A minibinder against a bacterial PilT domain protein

The binder covers a surface of this bacterial PilT domain protein where helices rich in leucine and tryptophan meet a largely nonpolar loop, with charged residues around the edges. Nothing here is measured: the structures and every change in binding come from computation.

Target sequence: MKLLLDTHIVLWWLGMPERLRPEVHRTIADSDNLVFFSAVNSWEIAIKVSLGKLPVLDLEEMHRDLEKDYIRPLPVLPEHTQALVDLPWLHKDPFDRLLLAQAQHEELTLVTRDEAILAYPVSLLQG

Starting binder: QVDIEGLAVDNRLARLFLESLRRLAERRAPANGEDPEVLFARLLERYRRQGRSYGVDPIVDPDLFVERLFEHLDEDDDQ

Structure prediction before any mutation:
Amino acid sequence: MKLLLDTHIVLWWLGMPERLRPEVHRTIADSDNLVFFSAVNSWEIAIKVSLGKLPVLDLEEMHRDLEKDYIRPLPVLPEHTQALVDLPWLHKDPFDRLLLAQAQHEELTLVTRDEAILAYPVSLLQG
Amino acid sequence: QVDIEGLAVDNRLARLFLESLRRLAERRAPANGEDPEVLFARLLERYRRQGRSYGVDPIVDPDLFVERLFEHLDEDDDQ
């Protein structure tokens, strides 16, 4: 499988991996799967840190920790932003919308705990 | 006086927070004429007093700190 992690899943993986559904944890850990974190994850975290909603977090260290687990960085490309034009307004969180657009364009399965996005025409794995 | 490099903080997210705070102290201490270790201890204590460690010492109980962090995040995301 080709997976894209949403930001809560990234943070759970780092801080509370036992809270992930066992199937989801096995799928992320399986070396036969290609797993990505997005620049959108890093952007959301940076915003929350700057607003005081998260403790200070060195994003370069976070990225290195993820890459030790073979979770690869996915950049944001213009094609990803263009894909937002066709994305229905079922969910208003701009971070989630861009992750959905990336997952759709790159044919990735988005790993999320948010049931509200199950209505999108995107492959989903509920964490 | 906390040496994160010598501590066995076995929660990766809690360790990232502590290491991030130390790096922040290292960047800012020279501009303030401070010892980085003193600034780190002061910043950590300020987080504790402000409730930003959620009533938990992340060095003593890193897993509970992270659990409380997620409870805080979930409250904000429901708005």

The binder has 79 residues and three helices. Its helix 1 lies across target Leu14, Gly15 and the stretch from Pro55 to Met62, while helix 3 runs past target Trp12, Met16 and Leu54. Every edit is made in the binder, and each trial is compared with the incumbent, the best design up to that point.

Trial 1. L13A shortens a helix 1 leucine that rests against target Leu14 and Gly15 and shares a backbone hydrogen bond with Leu14. Predicted binding under L13A is severely impaired, and the variant has no reliable placement on the target. Alanine can still make a backbone bond, so the likely loss is the leucine side chain's cover of this nonpolar patch.

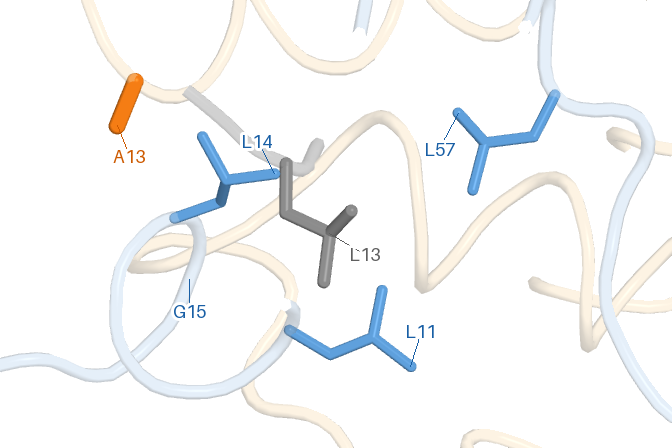
L13A, overlaid on the earlier design's pose, with target Leu11, Leu14, Gly15 and Leu57; in close-ups the old side chain is gray, the new one orange and the target's residues blue. Throughout, dashed lines are the polar contacts of just the one model drawn; the text counts only contacts that most of the models share.

Trial 2. L16R replaces a helix 1 leucine lying against target Glu61 and Met62, and Y54F alters a helix 2 tyrosine that only grazes target Lys53 and Pro55. The variant's modelled binding falls far short of the incumbent's. No dependable pose emerges. Despite the acidic residues nearby, position 16 may be too enclosed for a charge, though Y54F could also contribute.

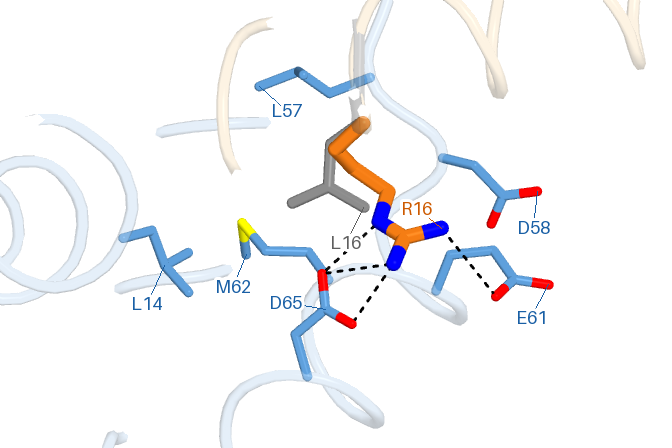
L16R with target Leu14, Leu57, Asp58, Glu61, Met62 and Asp65.

Trial 3. D76F puts an aromatic ring in place of a helix 3 aspartate that leans on target Lys53. The variant is predicted to bind less strongly than the incumbent. Phe76 keeps that contact, and binder Glu67 gains a salt bridge to target Arg19. The ring finds no new partner, and an acid probably suits the neighbouring lysine better.

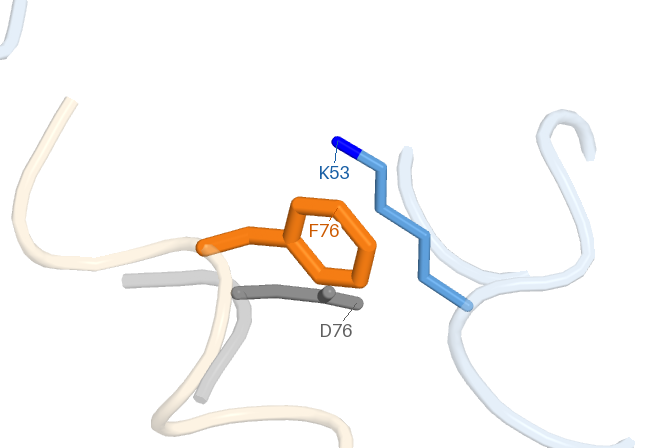
D76F with target Lys53.

Trial 4. N11H changes a loop asparagine that hydrogen-bonds to the backbone of target Gly15, and L16F enlarges the leucine against target Glu61 and Met62. Together they are a neutral change for predicted binding. His11 makes no lasting contact, whereas Phe16 extends to target Leu14, Leu57 and Asp65. Binder Arg12 gains a salt bridge to target Asp65, but binder Ser20 loses its bond to the backbone of target Asp58. Gains and losses may cancel, and the starting design remains the incumbent.

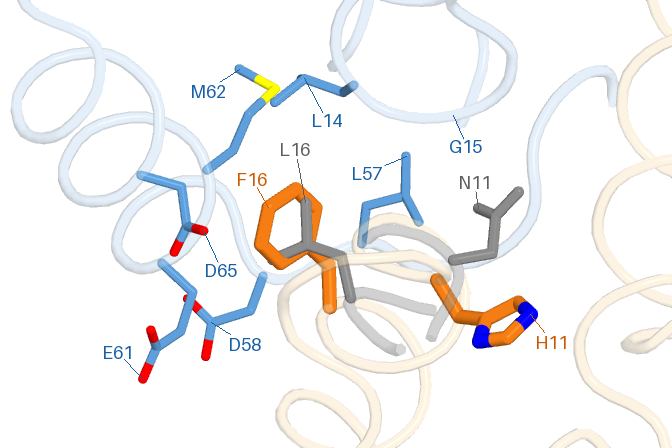
L16F and N11H with target Leu14, Gly15, Leu57, Asp58, Glu61, Met62 and Asp65.

Trial 5. R23E reverses the charge of a helix 1 arginine that forms salt bridges with target Asp58 and Glu61. F65Q replaces a helix 3 phenylalanine that just brushes target Pro55. Computed binding is badly impaired, with no trustworthy pose. Glu23 would plausibly be repelled by the target's acids, but losing Phe65 might also loosen the binder's own fold.

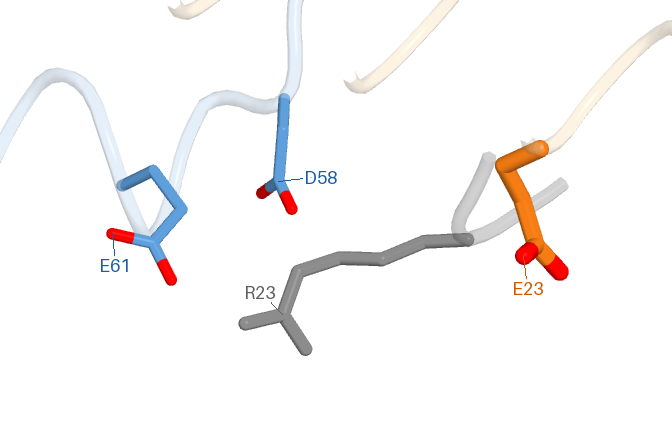
R23E with target Asp58 and Glu61.

Trial 6. L16I moves the branch point of the leucine that touches target Glu61 and Met62. In the prediction, this variant outperforms the incumbent. Ile16 sits against target Leu14, Met62 and Asp65. Binder Arg12 gains a salt bridge and a backbone hydrogen bond to target Asp65, although binder Arg23 loses its bridge to target Asp58. Isoleucine's shape seems to seat helix 1 better, and L16I is carried forward.

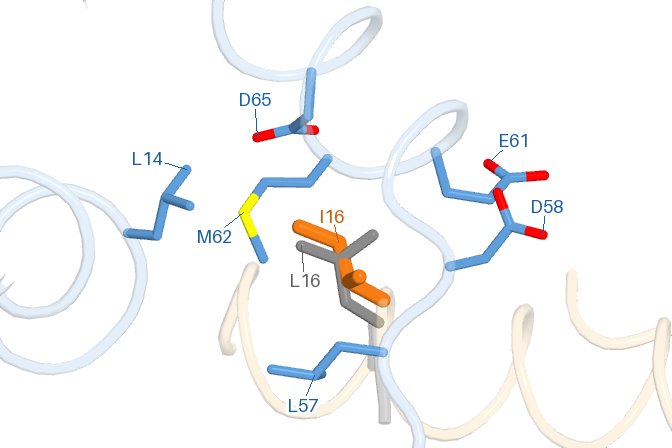
L16I with target Leu14, Leu57, Asp58, Glu61, Met62 and Asp65.

Trial 7. Y47V shrinks a helix 2 tyrosine on target Pro55, and F70V shrinks a helix 3 phenylalanine on target Leu11, Trp12 and Met16. The variant is expected to bind about as strongly as the incumbent. The valines keep these partners except Met16, and binder Glu71 now meets target Trp12. Neither site appears to need a ring, but the edits are not kept.

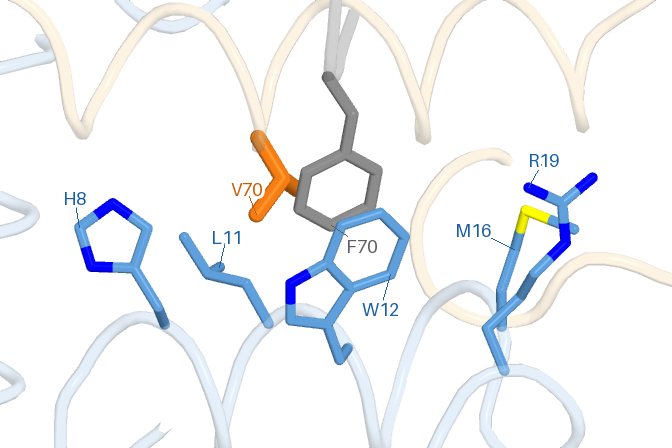
F70V with target His8, Leu11, Trp12, Met16 and Arg19.

Trial 8. F17K replaces a helix 1 phenylalanine resting on target Pro55 and Val56, and E67Q neutralizes a helix 3 glutamate beside target Met16. The pair is a major setback for modelled binding, and the binder's position becomes uncertain. A charge against the nonpolar loop is the likelier cause, though the edits are not separated.

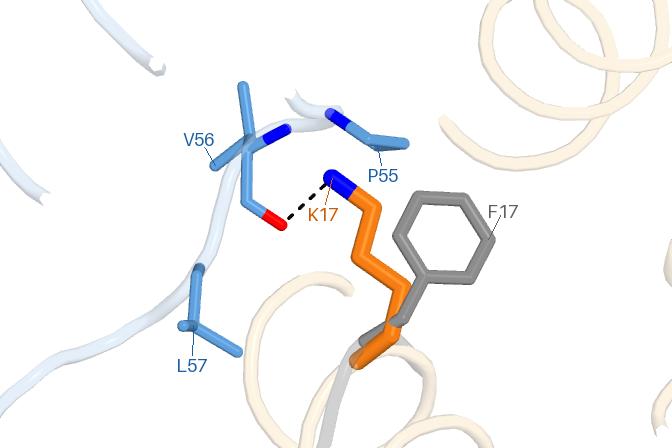
F17K with target Pro55, Val56 and Leu57.

Trial 9. F17M puts a flexible, nonpolar chain in place of the ring on target Pro55 and Val56. D74T removes a helix 3 aspartate that, in the incumbent, hydrogen-bonds to target His8 and pairs with target Arg19 and Arg113. Predicted binding is greatly impaired, and no credible pose is found. Threonine cannot make those salt bridges, which may explain the result, but this trial alone cannot clear the methionine.

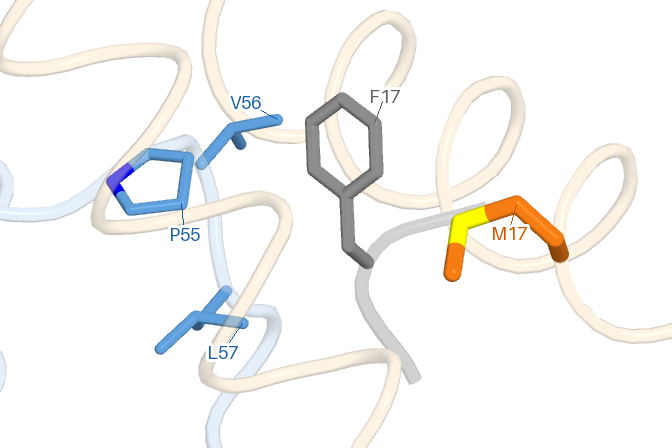
F17M, overlaid on the earlier design's pose, with target Pro55, Val56 and Leu57.

Trial 10. F65Q again replaces the ring at the edge of target Pro55, now with L73A, which trims a helix 3 leucine set among target His8, Lys48 and Leu54. The variant's computed binding lies far below the incumbent's. The binder shifts, neither new residue holds a contact, and binder Arg12 lets go of target Asp65. Leu73 may anchor this end of the helix, but F65Q occurs both here and in trial 5 and could account for both results.

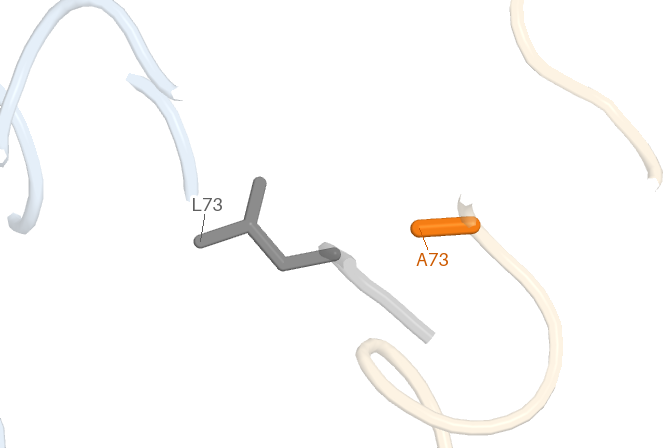
L73A, with the earlier binder overlaid on the variant's pose and no target residue near enough to draw.

Trial 11. D10P changes a loop aspartate and P30A a helix 1 proline, neither in regular contact with the target. The variant is predicted to bind much less strongly than the incumbent. The new residues also stay clear of the target, yet binder Arg12 loses target Asp65 and binder Ile16 loses target Leu14. Direct contacts do not explain this; a proline at position 10 may distort the entry into helix 1.

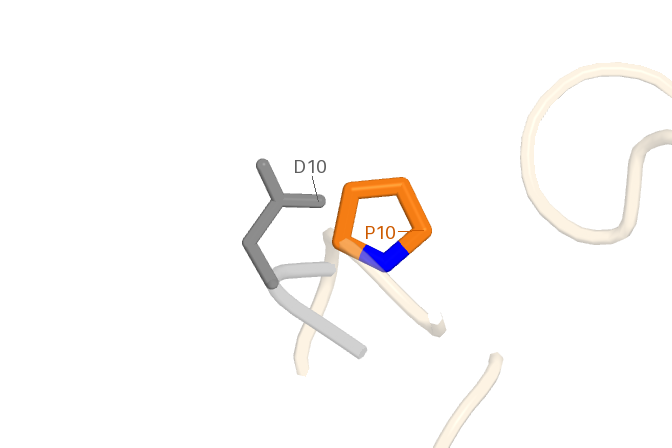
D10P, with no target residue near enough to draw.

Trial 12. N11G removes the side chain that bonds to the backbone of target Gly15, and F17W enlarges the ring on target Pro55 and Val56. These edits are a large setback for predicted binding. Gly11 has no stable contact, Trp17 lies on target Pro55 and Leu57, and binder Ile16 parts from target Met62. The bulky indole may displace helix 1, or glycine may leave the preceding loop too flexible.

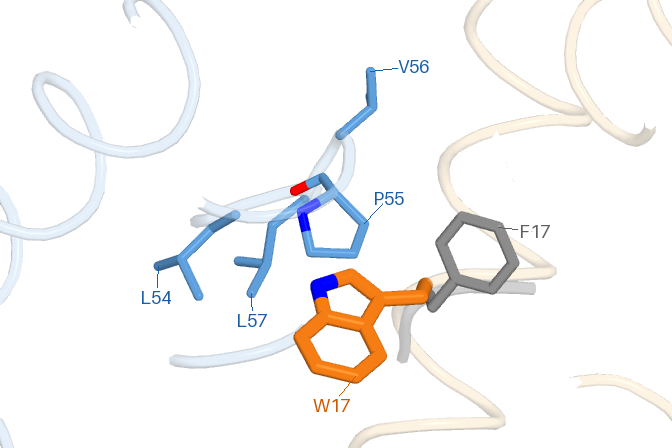
F17W with target Leu54, Pro55, Val56 and Leu57.

Trial 13. F17M returns at the site on target Pro55 and Val56, this time with F70L at the site on target Leu11, Trp12 and Met16. Modelled binding is improved. Met17 reaches target Pro55 and Leu57, while Leu70 keeps target Leu11 and Trp12. Binder Leu24 now touches target Val56, and binder Gln50 and Phe65 settle on target Pro55. Slimmer side chains may let the helices sit closer, though neither edit can be credited alone. Both are carried forward, and the result casts suspicion on D74T in trial 9.

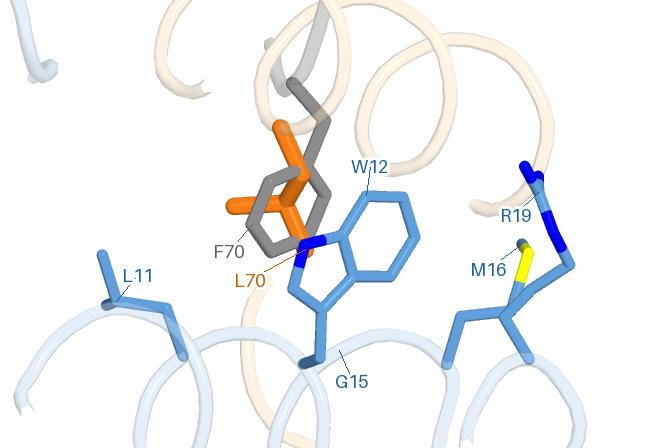
F70L with target Leu11, Trp12, Gly15, Met16 and Arg19.

Trial 14. N11Q lengthens the asparagine bonded to the backbone of target Gly15, and L69F enlarges a helix 3 leucine on target Leu54 and Pro55. The variant's predicted binding trails the incumbent's. Gln11 loses the hydrogen bond, Phe69 keeps the leucine's partners, and binder Arg12 releases target Asp65. Either the longer amide or the larger side chain at 69 could disturb the fit.

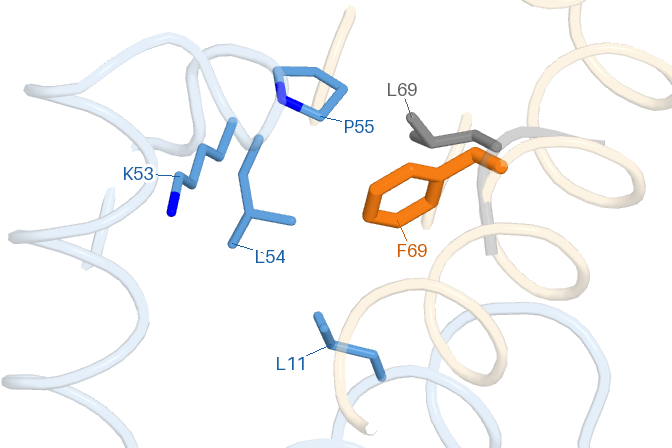
L69F with target Leu11, Lys53, Leu54 and Pro55.

Trial 15. D63E lengthens a helix 3 aspartate that skims target Met16, and L69W puts a still larger ring at the site on target Leu54 and Pro55. The variant is computed to bind far less strongly than the incumbent. Glu63 lies against target Met16 but approaches the like charge of target Glu18. Trp69 exchanges target Leu54 for Leu57, and binder Leu24 and Gln50 come off the target loop. Crowding at 69 would fit trial 14 as well, though repulsion may add to it.

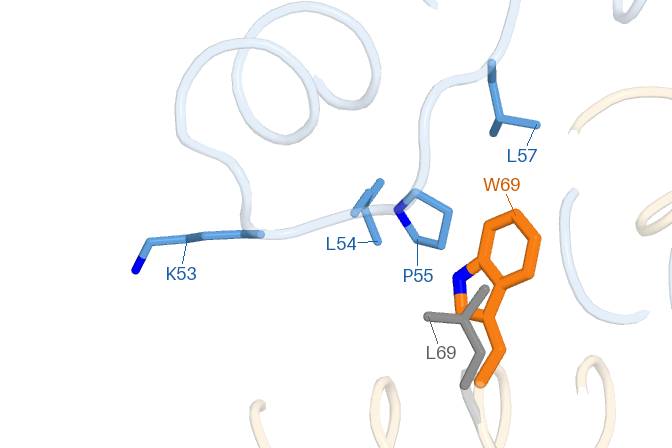
L69W with target Lys53, Leu54, Pro55 and Leu57.

Trial 16. P30A replaces the helix 1 proline that stays clear of the target, and Q50V replaces a helix 2 glutamine touching target Pro55. The pair is an improvement for predicted binding and is kept. Neither new residue holds a target contact; binder Arg23 regains its bridge to target Asp58, and binder Phe65 leaves target Pro55. The contacts explain little, and the benefit may lie in the binder's own fold. The result also makes D10P the likelier source of the loss in trial 11.

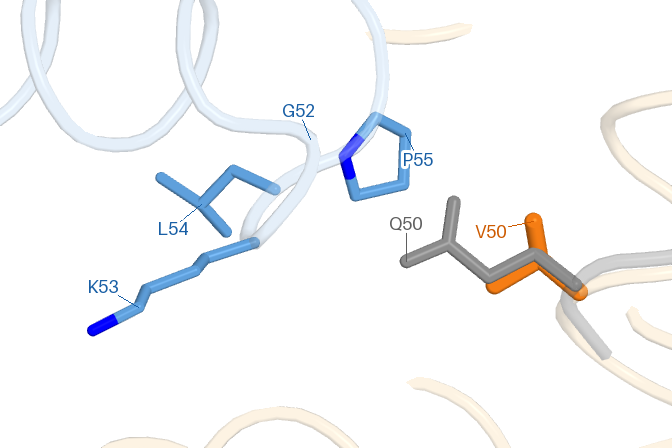
Q50V with target Gly52, Lys53, Leu54 and Pro55.

The best design overall is that of trial 16, carrying L16I, F17M, P30A, Q50V and F70L. Its interface is modelled with confidence, and it is predicted to bind far better than the starting design.

Final binder: QVDIEGLAVDNRLARIMLESLRRLAERRAAANGEDPEVLFARLLERYRRVGRSYGVDPIVDPDLFVERLLEHLDEDDDQ

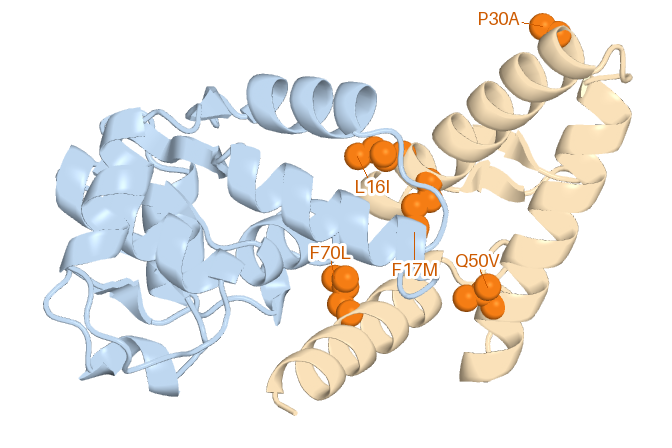
The final complex, with the target pale blue, the binder pale orange and the side chains that differ from the start shown as orange spheres.

For this target, the predictions favor medium-sized nonpolar side chains at the centre of the interface. On binder helix 1, that means leucine at 13 over target Leu14 and Gly15, isoleucine at 16 among target Leu14, Leu57, Met62 and Asp65, and methionine at 17 on target Pro55 and Leu57. On helix 3, it means leucines at 69 and 73 along target Leu54, and leucine at 70 on target Leu11 and Trp12.

Around that centre, the predictions favor complementary charges. Binder Arg12 faces target Asp65 and Asp69, and binder Arg23 faces target Asp58 and Glu61. Binder Asp74 and Asp77 pair with target Arg113 and Lys48 respectively, and binder Asp76 lies beside target Lys53. Binder Asn11 supplies a hydrogen bond to the backbone of target Gly15, though losing it is tolerated in trial 4.

The predictions disfavor alanine at binder position 13 and phenylalanine at 76, each tested alone. Paired edits also advise, less firmly, against positive charge at 16 or 17, tryptophan at 17, rings at 69, an acid at 23, proline at 10, and giving up binder Phe65, Leu73 or Asp74.